How can a small protein cover exposed hydrophobic side chains while satisfying the charged and polar groups around them? That is the problem posed by this site on a thioesterase domain-containing protein from Gammaproteobacteria.

Target sequence: MTNSQCPCGLRYGEYKCDERKIMIDNVVFPYDARSKIGADIELYCLPSAGGNAAMYNTWNELVPDWLNVCPVEYPGHGSRLKEPLTNNPHMLISEITEAIINRGKSKIALFGHSVGSILALQVVKQLQLRNHAGAIQLIVLSGRPETSMLLNRPRNYHLLPREEFLKVVAVYGGIPEELVDNQAVLDFFLPILRNDFQLNDRLMDTVPISTTSPLMAMFGEDDTEIVSPEAVEKWSGYTTRWLGSYIFPGGHFYLNDKATRHALLEKIVDASQMVMTGNR

Starting minibinder, 90 residues: MFENDDDLTNKQLKAAKEFLFYTNGKQIAEEKNIKITTEELLKVAAKALKKVENGDEDFIDVFFDTVFIGSNEESLEKFKEYYGEEEDEE

In silico complex, binder last:
């Protein structure tokens, strides 16, 4: 018997297990205990650089019962703070892909914001190579221009001195006002931000993907990462089923505004419903 | 810091966990129109972290119970009850 440390039948012993704890023993999906049972589509949501699964914590209540929002947590982030960070794209992509396959949902969608967009595409690539292409109903890329539009961006920002690096992070609007006044918290999150910027650099070297899955993009109209809407439209070359791009008020973290969050989720729900009715 | 290299790293880890509870609770309070000050929310986060550190509940269960629950009014009463339970730690 291979699982002797948790005799409850899965991963944990019965002395510490309940159904919620059993359902979250896969650390990749920290909110699995709140999953909608019987949903038609599982939407995996990948965080931005420096972010964590909690950035999606309100989404499941804002979408219909047939759509389950399943936020992804990276090693060393959020609920996984005690694990070592990783900036190895292959390890991270492999972990997320394996976790999605093991979860075994027949219809899935992926949403990624910023660095999460590239991770989502690389996960799609691996799912296709693992014969799971048919499960993918929708891919949503948020807050990122197509990768070729970033090739002349300076690299190695993660090596900058603290104050210079924080200025780079601030360009994206990525320093919450709460962090400005709390240097201990800022200093704690600084290595996470450096890790994720290096991860982003390494992800820009990954091979572009091709898919037949529906693909759409979203971004804030004031996002300084996006030189023009055309830079986002170049994602259309990655798919045979381009659904277009959608522009919202705000900057790089436009999805943090309540009204904008509701509007972007309406677009995701509409696209998901269109796919469910057979227009794949 | 996640490997608990020294006492200062543990203090930074505590601050980070409190901030994670705060940021998640702030999103939920905003979404559900729960009227709560930043100071009140930070105190709820600190109490939630104490429960996790004491082994009472795991981090996700405390997260759901403290900041991801219920209605506007019920959640506010729970925040105030949680906030006001301890008058002095020492």
């Amino acid at each position: 018997m291979t699982n002797s440390q948790c005799p409850c039948g899965l991963r944990y012993g019965e002395y510490k297990c309940d159904e919620r704890k059993i359902m979250i023993d896969n650390v990749v999906f920290p909110y699995d205990a709140r999953s909608k049972i019987g949903a038609d589509i599982e939407l995996y949501c990948l965080p931005s650089a420096g972010g964590n699964a909690a950035m999606y914590n309100t989404w499941n209540e804002l979408v219909p019962d047939w759509l389950n929002v399943c936020p992804v947590e990276y090693p060393g982030h959020g609920s996984r703070l005690k694990e070592p960070l990783t900036n190895n794209p292959h390890m991270l992509i492999s972990e997320i892909t394996e976790a999605i396959i093991n979860r075994g949902k027949s219809k899935i969608a992926l949403f990624g914001h910023s660095v999460g967009s590239i991770l989502a595409l690389q996960v799609v690539k691996q799912l296709q190579l693992r014969n799971h292409a048919g499960a993918i109903q929708l891919i949503v890329l948020s807050g990122r221009p197509e990768t070729s539009m970033l090739l002349n961006r300076p690299r190695n920002y993660h090596l900058l001195p603290r104050e210079e690096f924080l200025k780079v992070v601030a360009v994206y609007g990525g320093i919450p006002e709460e962090l400005v006044d709390n240097q201990a918290v800022l200093d704690f999150f600084l290595p996470i931000l450096r890790n994720d910027f290096q991860l982003n650099d390494r992800l820009m070297d990954t091979v572009p993907i091709s898919t037949t899955s529906p693909l759409m993009a979203m971004f804030g109209e004031d996002d300084t990462e996006i030189v023009s809407p055309e830079a986002v439209e170049k994602w259309s070359g990655y798919t045979t089923r381009w659904l277009g791009s959608y522009i919202f008020p705000g900057g790089h973290f436009y999805l943090n505004d309540k009204a904008t969050r509701h509007a972007l989720l309406e677009k995701i729900v509409d696209a998901s419903q269109m796919v469910m009715t057979g227009n794949r | 810091m996640f490997e608990n290299d020294d006492d200062l790293t543990n203090k930074q880890l505590k601050a980070a966990k409190e901030f994670l509870f705060y940021t998640n609770g702030k999103q939920i309070a905003e979404e559900k129109n729960i009227k709560i000050t930043t100071e009140e929310l930070l105190k709820v986060a600190a109490k939630a972290l104490k429960k996790v550190e004491n082994g009472d509940e795991d981090f996700i269960d405390v997260f759901f119970d403290t900041v991801f629950i219920g209605s506007n009014e019920e959640s506010l009463e729970k925040f105030k009850e949680y906030y006001g339970e301890e008058e002095d730690e020492e």

Every structure and binding outcome here is a computational prediction, not an assay result. Replacements are always made in the binder, on the running best.

## Design 1

The starting binder has no reliable modelled pose, so its contacts are unknown. Suppose we change Glu31 to Asp in helix 1 and Phe64 to Tyr in helix 3. Would that be an upgrade for binding?

Prediction: No, a downgrade. The pose remains uncertain, so contacts cannot explain why. We keep the start.

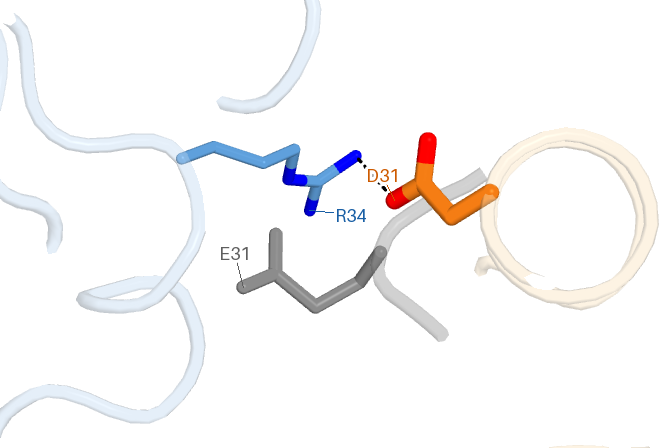
Glu31 to Asp near target Arg34, with the old binder laid onto the new pose (old side chain gray, new orange, target blue). In every panel, a dashed line is a polar contact in that particular model; the text counts only contacts that most of the models share.

## Design 2

Still without a dependable pose, what is the expected effect of Ile60 to Val and Phe64 to Tyr, both in helix 3?

Prediction: Enhanced binding, and a new running best. Tyr64 rests against target Arg34, while Val60 grazes target Pro30. Tyrosine may help seat the helix, but it also appears in Design 1, so it guarantees nothing.

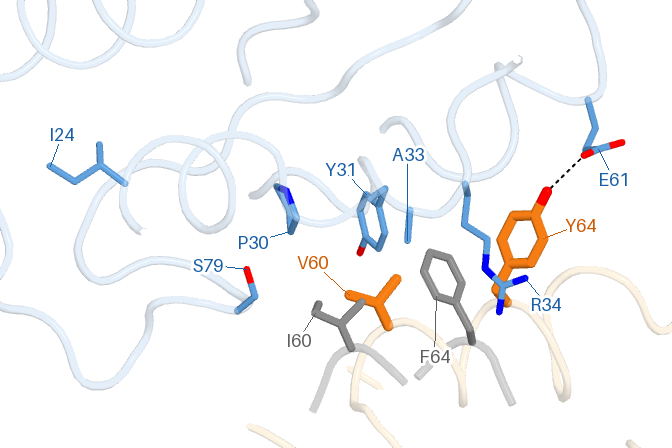
Phe64 to Tyr and Ile60 to Val, with target Pro30, Tyr31, Ala33 and Arg34.

## Design 3

Ala16 in helix 1 lies against target Phe188 and Phe189; Phe68 in helix 3 brushes target Asn57. True or false: Ala16 to Gly with Phe68 to Asp strengthens binding?

Prediction: True, binding improves greatly, and both carry forward. Gly16 only skims target Val185 and Phe188, and Asp68 has no lasting partner. However, binder Gln12 now hydrogen-bonds to target Asp187, and binder Ala15 meets target Ala184. Losing a methyl group may let helix 1 settle closer, though either replacement could be responsible.

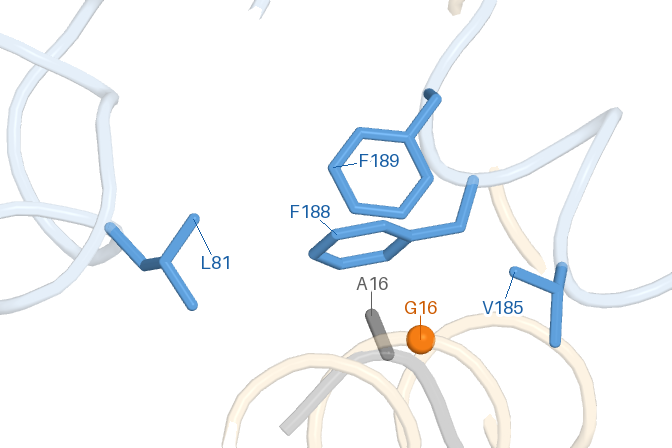
Ala16 to Gly, with target Leu81, Val185, Phe188 and Phe189.

## Design 4

Loop residue Asp6 has no stable target contact; Phe63 in helix 3 presses against target Tyr31 and Ala54. Asp6 to Gln with Phe63 to Asn would impair recognition. True?

Prediction: Not true; recognition improves, so both stay. Asn63 touches that patch only lightly, and Gln6 remains free. Binder Leu8 gains packing with target Asp187, and binder Asp61 a salt bridge with target Arg34. Perhaps removing the bulky ring lets other parts fit.

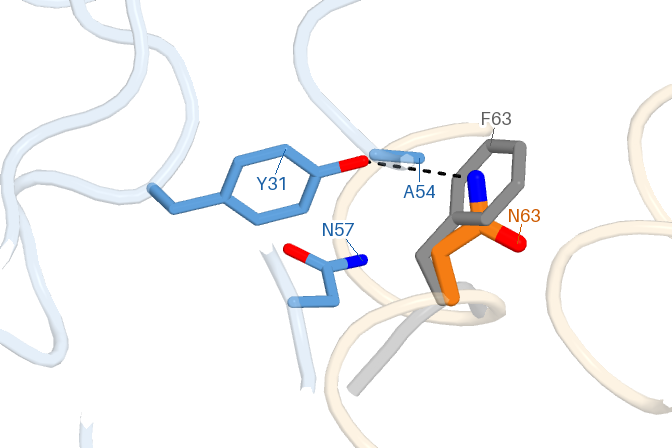
Phe63 to Asn, with target Tyr31, Ala54 and Asn57.

## Design 5

In helix 1, Leu20 nestles against target Leu81 and Phe189, while Glu30 just reaches target Asn256 and Lys258. Suppose we change Leu20 to Asn and Glu30 to Asp. Is that an upgrade?

Prediction: No, a downgrade, and neither is kept. Asn20 hydrogen-bonds to target Asn52, and Asp30 forms a salt bridge with target Arg261. These polar gains may not repay the lost hydrophobic packing.

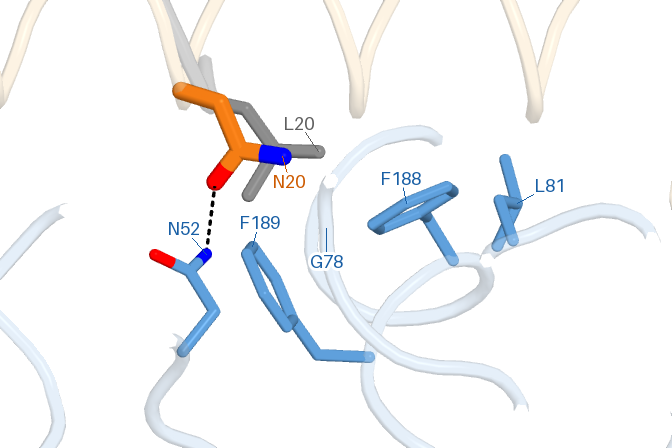
Leu20 to Asn, with target Asn52, Leu81, Phe188 and Phe189.

## Design 6

Binder Glu30 still grazes target Asn256 and Lys258; Gly70 in helix 3 has no regular partner. What should we expect from Glu30 to Gln with Gly70 to Val?

Prediction: Enhanced binding; this becomes the running best. Gln30 lies along target Lys258 and hydrogen-bonds to target Arg261, while Val70 stays unengaged. Binder Tyr64 gains a hydrogen bond to the backbone of target Tyr31. Binder Asp61 loses its salt bridge, but binder Asp68 escapes the like charge of target Glu61, so the benefit may be spread across the interface.

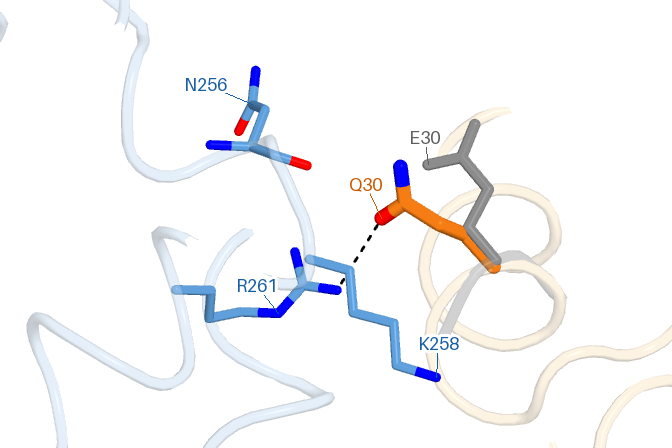
Glu30 to Gln, with target Asn256, Lys258 and Arg261.

## Design 7

Besides that backbone bond, binder Tyr64 contacts target Tyr31, Ala33 and Arg34, and binder Asp68 now forms a salt bridge with that arginine. True or false: Tyr64 to Phe with Asp68 to Tyr strengthens binding?

Prediction: False; binding weakens, and both are dropped. Phe64 retains only its packing with target Arg34, and Tyr68 finds no steady partner. Removing the hydroxyl and the negative charge probably costs useful polar bonds, in unknown shares.

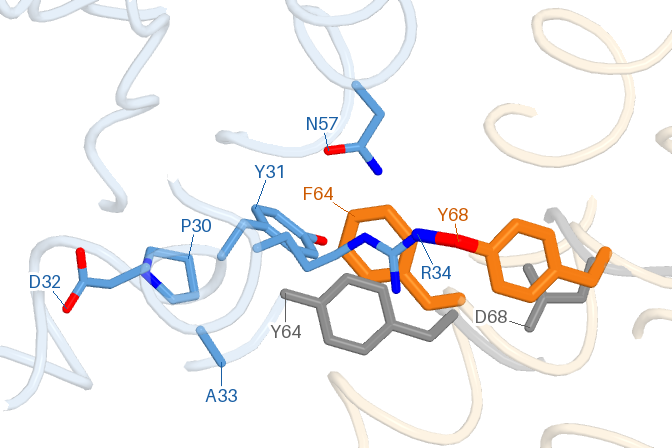
Tyr64 to Phe and Asp68 to Tyr, with target Tyr31, Ala33 and Arg34.

## Design 8

In helix 1, Tyr22 leans on target Glu178. Its helix-mate Gln27 hydrogen-bonds to the backbone of target Ala54 and contacts target Met55 and Thr58. Tyr22 to Val with Gln27 to Phe would impair recognition. True?

Prediction: True, severely, so the running best stands. No reliable pose remains. Phenylalanine cannot supply glutamine's side-chain hydrogen bond and may crowd the site, although losing the tyrosine ring could also matter.

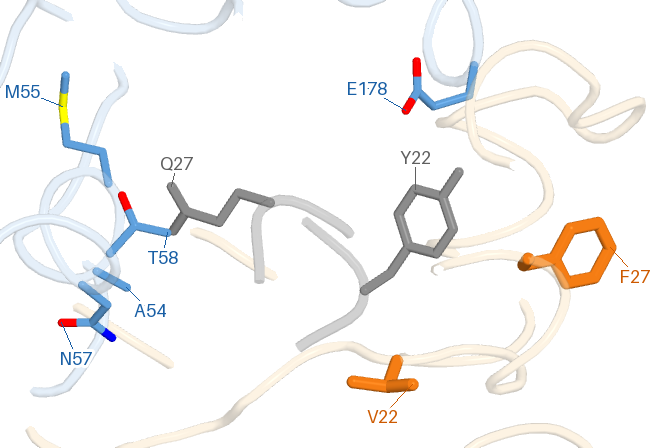
Gln27 to Phe and Tyr22 to Val, laid onto the earlier pose, with target Ala54, Met55, Thr58 and Glu178.

## Design 9

Asn24 in helix 1 contacts target Ala54 and hydrogen-bonds to target Asn57; Asn33 in the following loop hydrogen-bonds to target Lys258. Suppose we change Asn24 to Thr and Asn33 to Asp. An upgrade?

Prediction: Yes, an upgrade, and both carry forward. Asp33 makes a salt bridge with target Lys258, while Thr24 only brushes the old partners. Binder Gln27 now hydrogen-bonds to the target's Asn57 and Met55 backbone instead of Ala54, and binder Gln30 to the target's Asn256 backbone. Charge pairing and this rearranged network may both contribute.

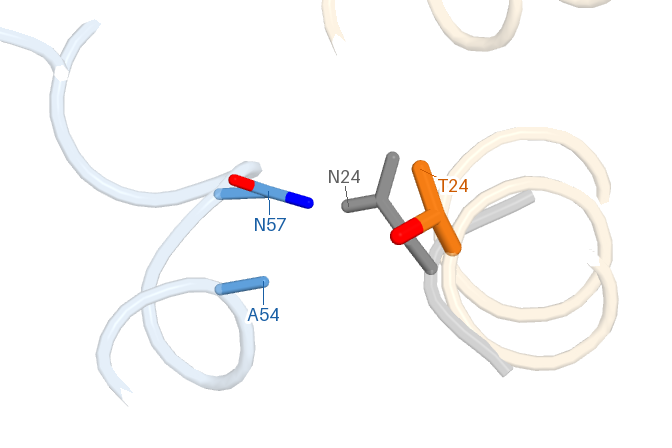
Asn24 to Thr, with target Ala54 and Asn57.

## Design 10

In helix 3, Phe59 covers target Gly78 and Ser79, and Val67 skims target Arg34 and Asn57. What is the expected effect of Phe59 to Ser with Val67 to Phe?

Prediction: Greatly diminished binding; neither stays. Ser59 scarcely reaches target Ser79, and Phe67 only grazes target Arg34. Serine is probably too small to cover the target loop, though the added ring may also hurt.

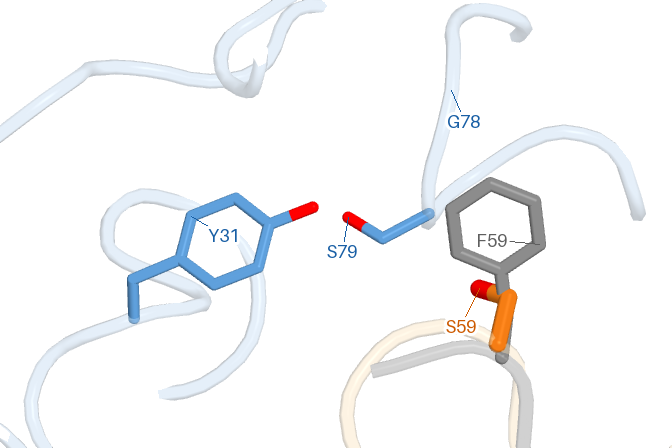
Phe59 to Ser, with target Tyr31, Gly78 and Ser79.

## Design 11

In helix 1, Tyr22 rests on target Glu178, and Gly25 has no persistent contact. True or false: Tyr22 to Phe with Gly25 to Ala strengthens binding?

Prediction: False; binding is essentially unchanged, and the running best stays. Phe22 keeps the same packing and Ala25 remains free, suggesting that this hydroxyl is dispensable.

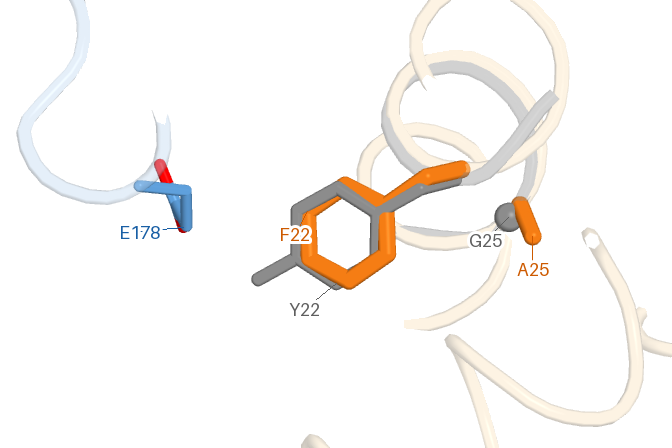
Tyr22 to Phe and Gly25 to Ala, with target Glu178.

## Design 12

In helix 1, Leu20 now sits against target Phe188 and Phe189, and Lys32 forms a salt bridge with target Glu61. Leu20 to Gln with Lys32 to Asn would impair recognition. True?

Prediction: True, recognition suffers, and both are discarded. Gln20 still contacts both rings and hydrogen-bonds to target Asn52, but Asn32 loses the salt bridge. That loss, or placing an amide on a hydrophobic patch, could explain the decline.

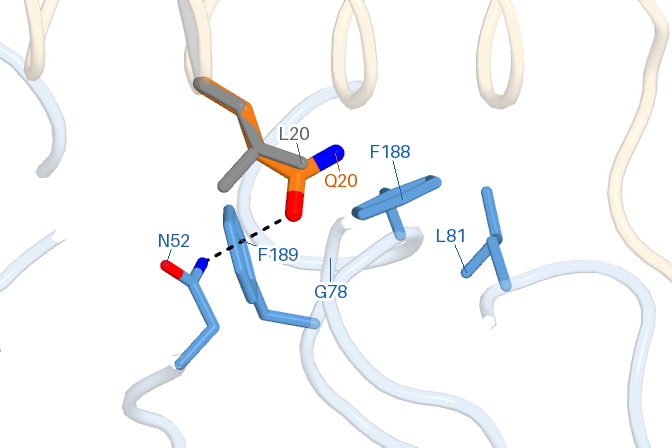
Leu20 to Gln, with target Asn52, Phe188 and Phe189.

## Design 13

Binder Val67 lightly touches target Arg34 and Asn57; Lys80 in helix 4 has no stable contact. Suppose we change Val67 to Phe and Lys80 to Arg. Would that be an upgrade?

Prediction: No, a downgrade, so neither is kept. Phe67 settles against target Gly78, Arg80 stays free, and binder Asn63 loses its packing with target Tyr31. The larger side chain may disturb how helix 3 sits.

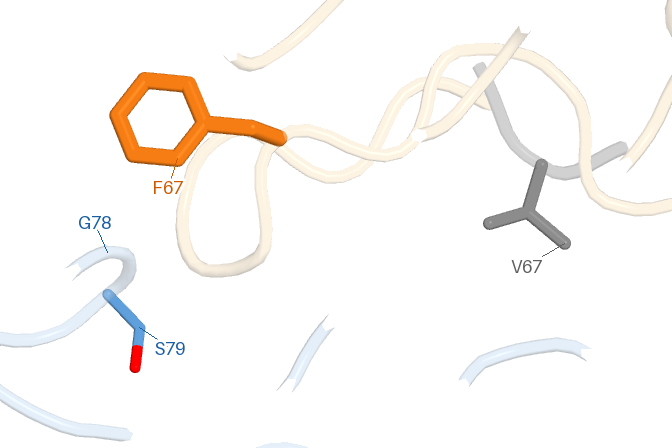
Val67 to Phe near target Gly78 and Ser79, with the old binder laid onto the new pose.

## Design 14

Binder Glu31 lies among the target's Thr58, Leu62, Lys258 and His262, hydrogen-bonding with that lysine and histidine and forming a salt bridge with target Arg261. Binder Phe59 covers target Gly78 and Ser79. How should Glu31 to Gln with Phe59 to Val affect binding?

Prediction: Binding diminishes, and the running best holds. Gln31 trades the salt bridge for a hydrogen bond and packs less widely, while Val59 reaches only target Ser79. Lost charge and reduced coverage are both plausible causes.

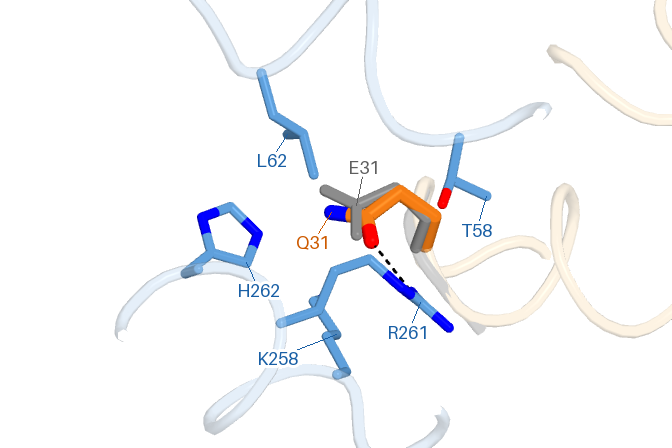
Glu31 to Gln, with target Thr58, Leu62, Lys258, Arg261 and His262.

## Design 15

Binder loop residue Asp5 contacts target Leu190 and forms a salt bridge with target Arg194; binder Val67 still brushes target Arg34 and Asn57. True or false: Asp5 to Lys with Val67 to Phe strengthens binding?

Prediction: False; binding weakens, and neither is kept. Lys5 holds no steady contact, and Phe67 just grazes target Asn57. Reversing a charge beside arginine probably hurts, but Phe67 also accompanies other losses.

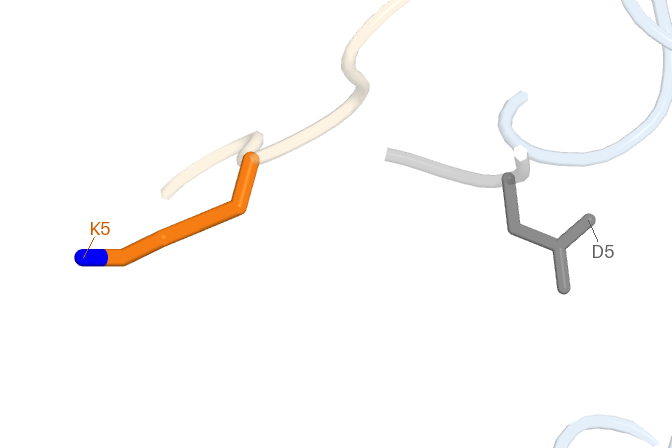
Asp5 to Lys, with the old binder laid onto the new pose and no target residue close enough to draw.

## What the predictions favor

Design 9 is the overall best, with a confidently modelled interface and far better predicted binding than the start. It accumulates the replacements from Designs 2, 3, 4, 6 and 9.

Final sequence: MFENDQDLTNKQLKAGKEFLFYTTGKQIAQEKDIKITTEELLKVAAKALKKVENGDEDFVDVNYDTVDIVSNEESLEKFKEYYGEEEDEE

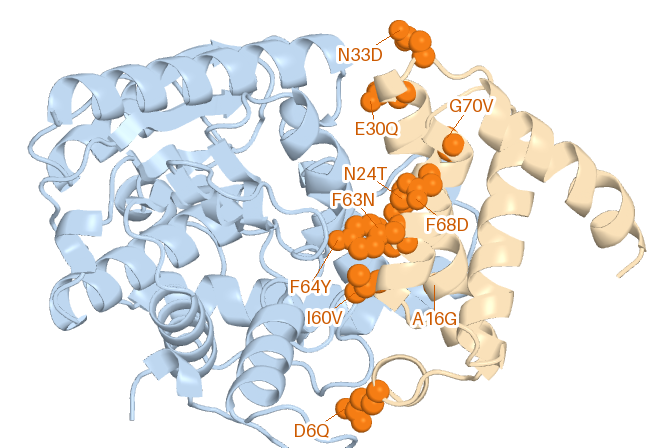
The final complex, with the target pale blue, the binder pale orange and side chains that differ from the start as orange spheres.

Because replacements come in pairs, individual preferences are inferences. Helix 1 carries much of the interface. There the predictions favor hydrophobic Phe19 and Leu20 against the target patch around Phe188 and Phe189, a tiny residue at 16, and an aromatic ring at 22. The amides of binder Gln27 and Gln30 supply hydrogen bonds to the target backbone.

In helix 3, they favor a broad ring at 59, compact side chains at 60 and 63, and a tyrosine at 64 that both packs and hydrogen-bonds. They also favor matched charges: binder Asp5, Glu31, Lys32, Asp33 and Asp68 face target Arg194, Arg261, Glu61, Lys258 and Arg34, respectively.

They disfavor breaking those charge pairs, polar amides at binder position 20, a smaller residue at 59, and phenylalanine at 27 or 67.